Side-chain substitutions in a minibinder against Marinococcus HPr

The binder covered a mostly helical surface of the HPr family phosphocarrier protein from Marinococcus, where exposed leucine and methionine side chains lay beside arginines and polar loops. The 90-residue minibinder met it with its first two helices. All structures and outcomes were computed, not measured, so every verdict on binding is a prediction.

Target sequence: MKQHSVRINLEEGLQARNTTALVRHALGYDCDIMVGKEDRWVDGKSLMGMMNLHGRKHEWLTLVTDGKEEATAMDALTAFLTTASSPKTGYSGSS

Starting binder: NVIKILELALLELQDEVSPEYDEFLNKVLLALMEKAMRKKPKKFSEVVEIVKEVVKKEGEENGEVDEEVAEKILKILLRILKKAKKKKKN

Structure prediction before any mutation:
Amino acid sequence: MKQHSVRINLEEGLQARNTTALVRHALGYDCDIMVGKEDRWVDGKSLMGMMNLHGRKHEWLTLVTDGKEEATAMDALTAFLTTASSPKTGYSGSS
Amino acid sequence: NVIKILELALLELQDEVSPEYDEFLNKVLLALMEKAMRKKPKKFSEVVEIVKEVVKKEGEENGEVDEEVAEKILKILLRILKKAKKKKKN
């Protein structure tokens, strides 16, 4: 079992598309995943649960992963939640 | 669990709809979540009716997409829902 608290750095927080993408990642891992905000805990593989957290940028979440792929899941979910939304590509894009 | 079927369909819908409609999809997902939590459907037919009602309402009230786009997205979501139901039964 692994437990880690992360501060959401997604520019728009956990809105529908970001939450959908996060849940899709969670479903790909062979472990139990729970996500907590304040006193509320939800299944990290439940879209309805994750949407109901209403996570905003700069809010803290606690991730719990427990199972075969618990370490890999923790790293991937932490990276997803702490990655800033892509800025407009015009500056860095070049293409 | 029919709500799980809806969740799986919503996850797949993201792959079939252009990112330009993301704000519409966000409003639809939020409205579906709110109504599903309030109604707590137990039958697949109830989920289908909730989906039809929500997508049509958002398409009519949302100036970002017209009704034709909303209807296309509705057809895609209903197709995915029916596929997800069959897969779970098999």

Each mutant carried substitutions in the binder and was compared with the template, the best design up to that point.

1. Glu7Gly, in helix 1, was predicted to be deleterious. The glutamate had packed against target Leu47 and Met48 and hydrogen-bonded to the Met48 backbone. Glycine offered no side chain for either task, but the mutant could not be placed reliably on the target, so its contacts remained unknown.

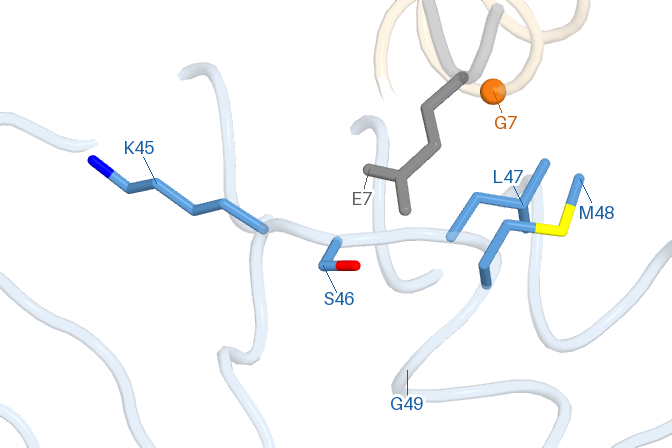
Gly replaces binder Glu7 beside target Ser46, Leu47 and Met48, with the old side chain gray, the new residue orange and the target blue. In every panel, a dashed line is a polar contact in that particular model; only those that persist from model to model count as bonds in the text.

2. Met33Gly, in helix 2, was predicted to be beneficial and became the template. Methionine had rested on target Met48, which glycine only grazed, and binder Leu10 lost its contact with target Leu47. These losses did not explain the gain, although relief of crowding was one possibility.

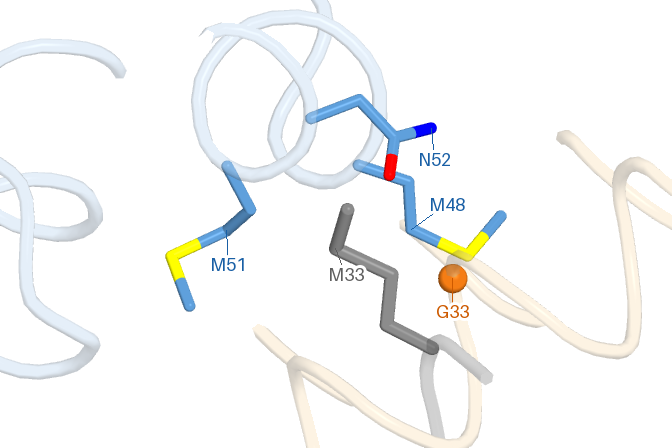
Met33Gly near target Met48, Met51 and Asn52.

3. For Gln14Ile, in helix 1, the predicted effect was beneficial, and the substitution was kept. Glutamine had packed on target Thr20 alone. Isoleucine also covered Ala16 and Arg17, and its backbone hydrogen-bonded to that arginine, against which binder Pro19 now settled. A branched hydrocarbon probably suited the methyl groups and arginine stem lining this patch.

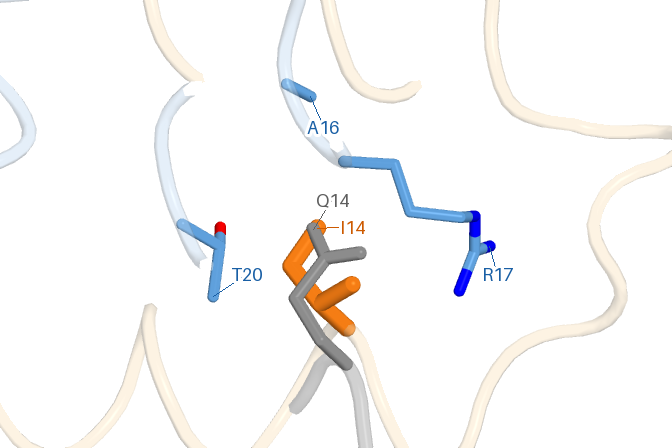
Gln14Ile beside target Ala16, Arg17 and Thr20.

4. Asp22Arg, in helix 2, was predicted to be strongly deleterious. Aspartate had formed a salt bridge with target Arg17, whereas the new arginine paired with target Glu12, and the backbone bond from binder Ile14 to Arg17 disappeared. The new ion pair apparently could not compensate for placing a positive charge near Arg17.

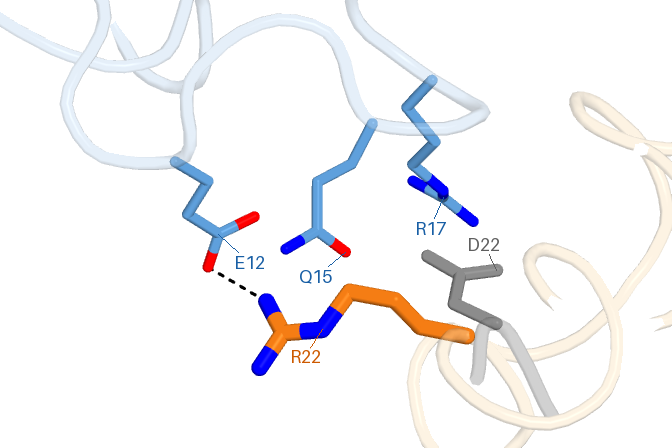
Asp22Arg among target Glu12, Gln15 and Arg17.

5. Together, Ile14Tyr and Leu30Phe were predicted to be deleterious. Tyrosine kept the contacts of isoleucine, and phenylalanine, in helix 2, still lay on target Met51 and His54. The rings thus found no new partners, while binder Glu7 lost a bond to the target Leu47 backbone and Leu10 left target Met48. Added bulk may have shifted the binder, but neither ring could be singled out.

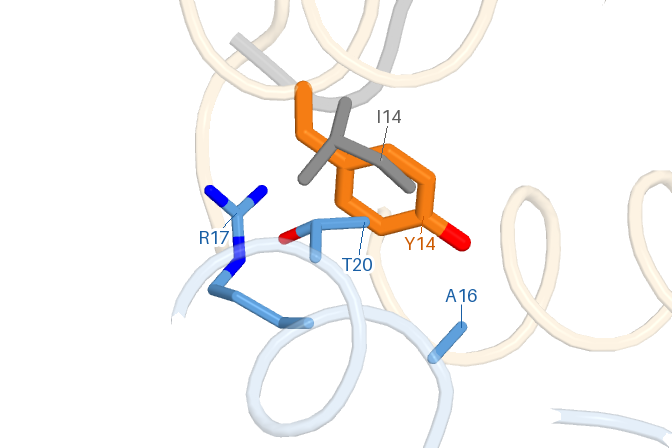
Ile14Tyr against target Ala16, Arg17 and Thr20.

6. The combination of Glu7Asn, Leu11Val and Leu25Phe was predicted to be neutral, leaving the template unchanged. Asparagine preserved the hydrogen bonds to target Ser46 and the backbone of Leu47 and Met48, suggesting that these did not require a charge. Valine exchanged packing on target Val23 for Arg24, and phenylalanine rested on target Ala16, which leucine had only brushed.

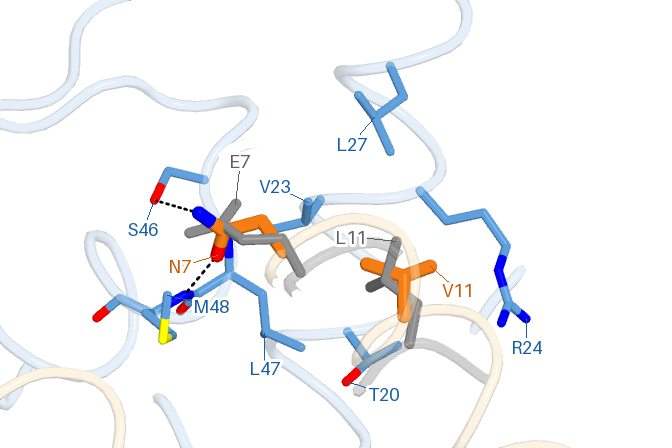
Glu7Asn and Leu11Val facing target Thr20, Val23, Arg24, Ser46, Leu47 and Met48.

7. Leu10Val, in helix 1, was predicted to be deleterious. Leucine had packed on target Met48, but the shorter valine met Leu47 instead. Although binder Lys4 gained a hydrogen bond to the target Lys45 backbone, the reach of leucine toward the methionine seemed to matter more.

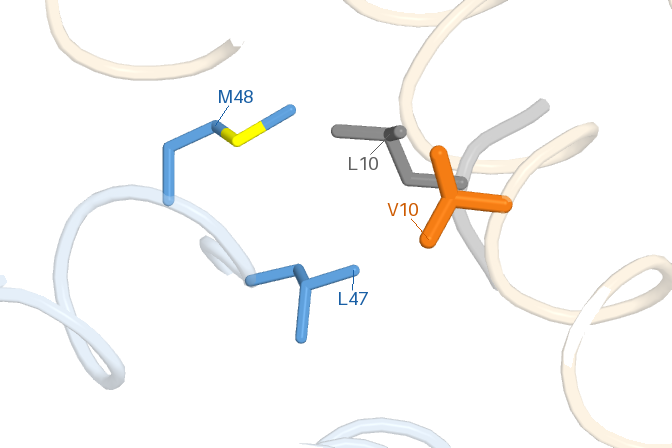
Leu10Val beside target Leu47 and Met48.

8. A beneficial effect was predicted for Ser18Asn, Leu30Val and Glu34Lys, and all three entered the template. Valine retained the packing on target Met51 and His54 and added a bond from its backbone to Asn52, while binder Asn26 gained contact with Met51. Positions 18 and 34 stayed at the margins of target Arg17 and Asn52, respectively. A closer fit of helix 2 was plausible, though no single substitution could be credited.

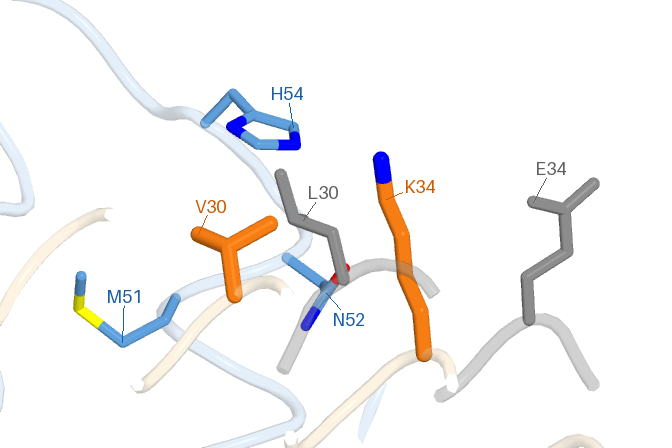
Leu30Val and Glu34Lys near target Met51, Asn52 and His54.

9. Leu29Asp with Leu32Gln, both in helix 2, was predicted to be severely deleterious, and no trustworthy pose emerged. Leu29 had nestled against target Ala16, Leu47 and Met51, whereas Leu32 had scarcely reached Met48. Burying a carboxylate among those nonpolar groups was the likelier cost, but the substitutions were not tested separately.

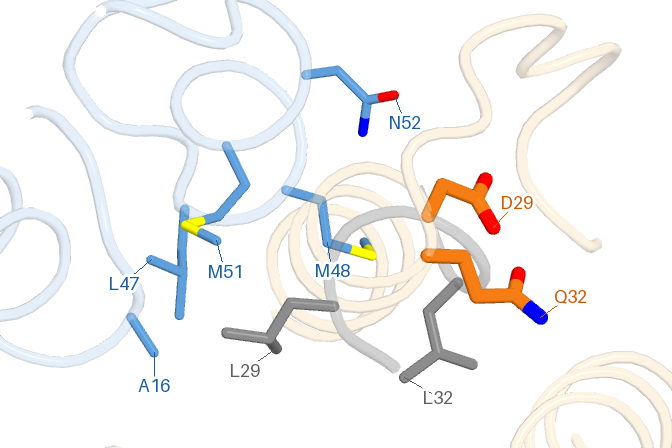
Leu29Asp and Leu32Gln, overlaid on the template's pose, near target Ala16, Leu47, Met48 and Met51.

10. Asn26Phe, in helix 2, was predicted to be strongly deleterious. The amide had hydrogen-bonded to target Gln15 and the Ala16 backbone. Phenylalanine packed on Gln15, Ala16, Met51 and His54 but could make neither bond, and binder Leu29 lost contact with Ala16. Broader packing appeared to be a poor exchange for well-placed polar atoms.

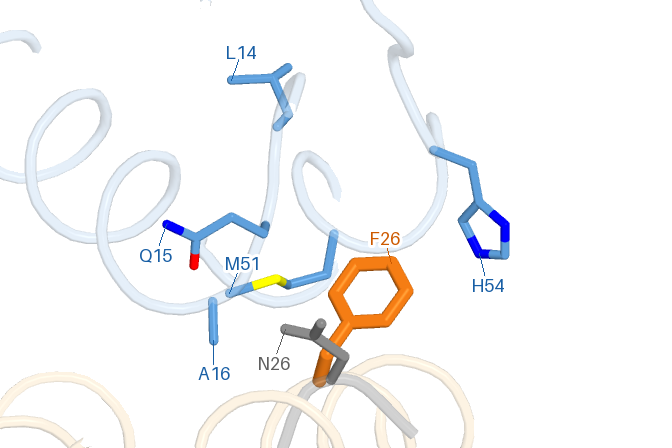
Asn26Phe among target Gln15, Ala16, Met51 and His54.

11. The mutant bearing Ile14Ser, Val30Asn and Lys34Thr was predicted to be deleterious. Serine hydrogen-bonded to target Thr20 but gave up packing on Ala16 and Arg17. Asparagine stayed on target Met51 and His54 without the backbone bond to Asn52, and threonine remained peripheral. Reduced nonpolar cover at positions 14 and 30 may have contributed.

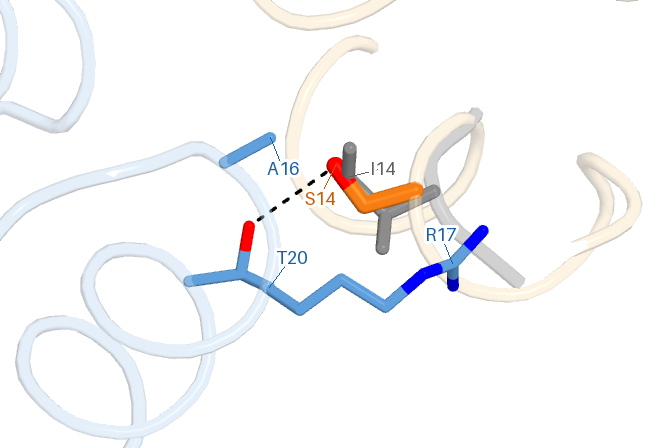
Ile14Ser beside target Ala16, Arg17 and Thr20.

12. On its own, Leu11Val was predicted to be neutral and was not retained. Like leucine, valine packed on target Thr20 and Leu47 and bonded through its backbone to Arg24, while trading contact with Val23 for Arg24. This helix 1 site seemed to accept either aliphatic side chain.

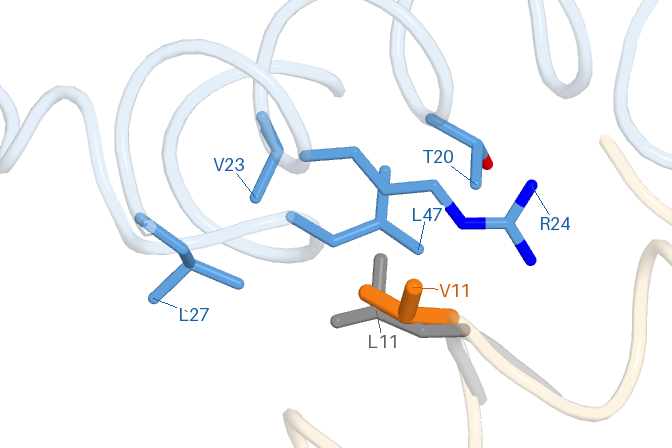
Leu11Val facing target Thr20, Val23, Arg24 and Leu47.

13. Glu7Gln, Val30Ala and Lys34Gln were jointly predicted to be highly deleterious. Gln7 bonded to the backbone of target Lys45 and Leu47, abandoning the bonds to Ser46 and Met48. Alanine hardly reached target Met51, and position 34 remained marginal. Binder Leu10 and Asn26 also lost their packing on target Met48 and Met51, respectively. Both helices seemed to have loosened, so the cause could not be localized.

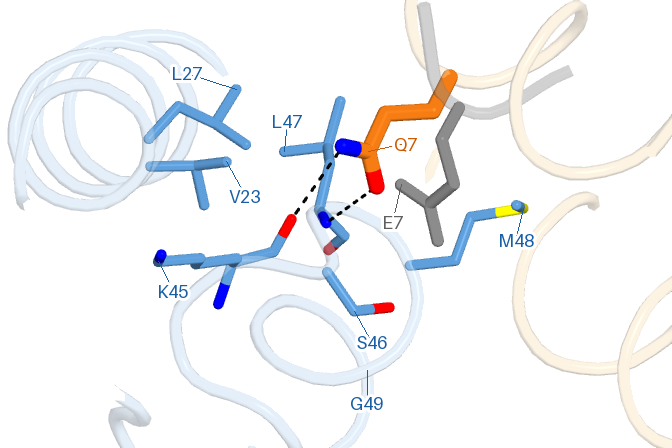
Glu7Gln beside target Lys45, Ser46, Leu47 and Met48.

14. For Val17Lys, in the loop between the two helices, the prediction was strongly deleterious. The valine backbone had hydrogen-bonded to target Arg17, whereas lysine made no lasting contact. Binder Leu11 also parted from target Val23 and Leu47, and Ile14 from Ala16. Altered loop geometry or repulsion from the arginine could have displaced helix 1.

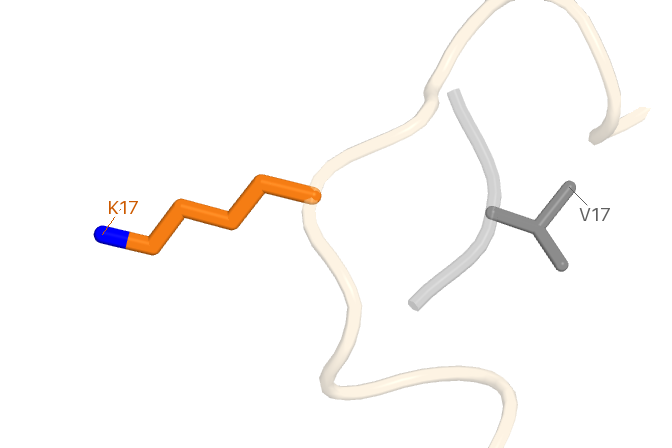
Val17Lys, with the old binder overlaid on the new pose and no target residue near enough to be drawn.

15. Leu6Ala and Asp15Glu, both in helix 1, were together predicted to be markedly deleterious. Glutamate maintained the salt bridge with target Arg24, but alanine lost the contact of leucine with target Met48. Binder Leu10 left Met48 as well, and Leu29 left target Leu47. This pattern pointed to lost hydrophobic packing, without clearing the longer acid.

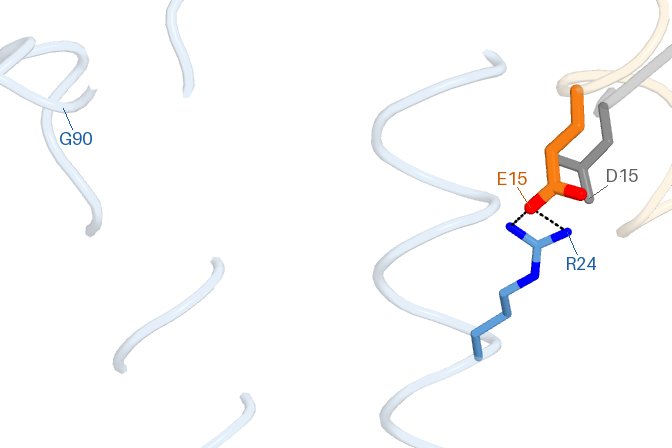
Asp15Glu near target Arg24 and Gly90.

16. Asn26Met was predicted to be strongly deleterious. Methionine packed on target Gln15, Ala16 and Met51 but lacked the hydrogen bonds of asparagine. Since a flexible chain fared poorly, as the rigid ring had, the missing amide was the simplest shared explanation.

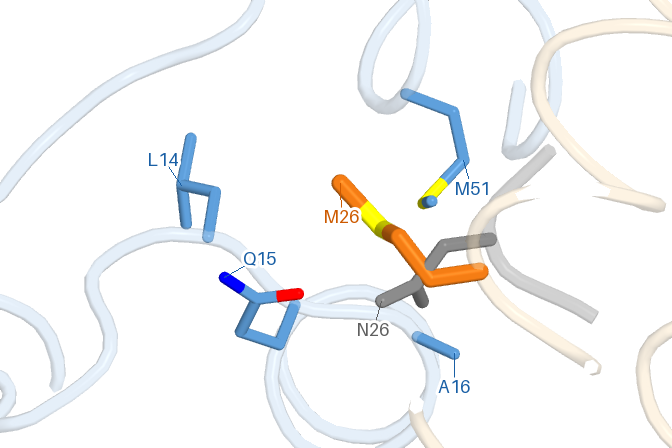
Asn26Met among target Gln15, Ala16 and Met51.

17. Asp22Glu with Lys72Arg was predicted to be beneficial, and both were kept. Glutamate retained the salt bridge with target Arg17 and added hydrogen bonds to the backbone of Ala16 and Arg17; it also packed on Ala16, which binder Ile14 relinquished. Position 72, in helix 4, had no lasting target contact before or after. The longer reach of the acid was therefore the probable, though not isolated, source of the gain.

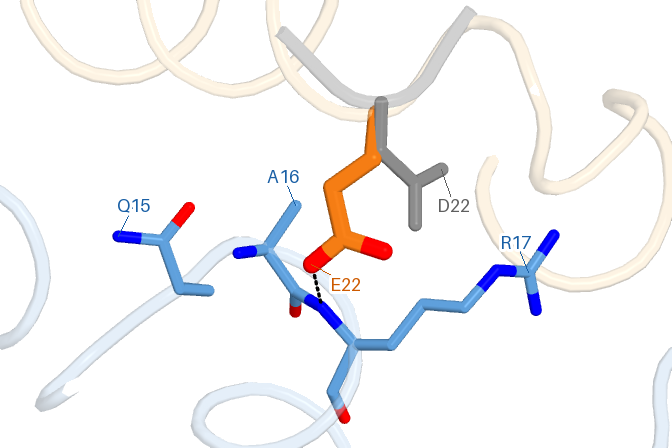
Asp22Glu beside target Gln15, Ala16 and Arg17.

This last mutant was the best overall, carrying Gln14Ile, Ser18Asn, Asp22Glu, Leu30Val, Met33Gly, Glu34Lys and Lys72Arg. Its interface was modelled with confidence, and it was predicted to be far better than the starting design.

Final binder: NVIKILELALLELIDEVNPEYEEFLNKVLVALGKKAMRKKPKKFSEVVEIVKEVVKKEGEENGEVDEEVAERILKILLRILKKAKKKKKN

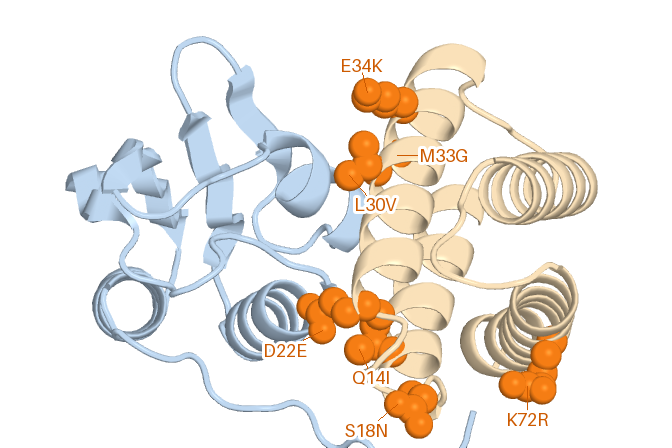
The final complex, with the target pale blue, the binder pale orange and side chains that differ from the start as orange spheres.

The predictions favored aliphatic packing bordered by precise polar contacts. On the binder, this meant leucines at 6 and 10 against target Met48, leucine at 29 against Ala16, Leu47 and Met51, and valine at 30 against Met51 and His54. Position 11 accepted leucine or valine, isoleucine suited 14 beside target Arg17 and Thr20, and glycine was preferred to methionine at 33.

The favored polar groups were an acid at 22, glutamate in the best design, for target Arg17; aspartate at 15 for Arg24; asparagine at 26 for Gln15 and the Ala16 backbone; and glutamate, or possibly asparagine, at 7 for Ser46 and the adjoining backbone. The predictions disfavored positive charge at binder positions 17 and 22, nonpolar replacements for Asn26, and trimming position 7 to glycine or 10 to valine. Less certainly, since they appeared only in combinations, they argued against aromatic or polar residues at 14 and 30, alanine at 6 or 30, and an acid at 29.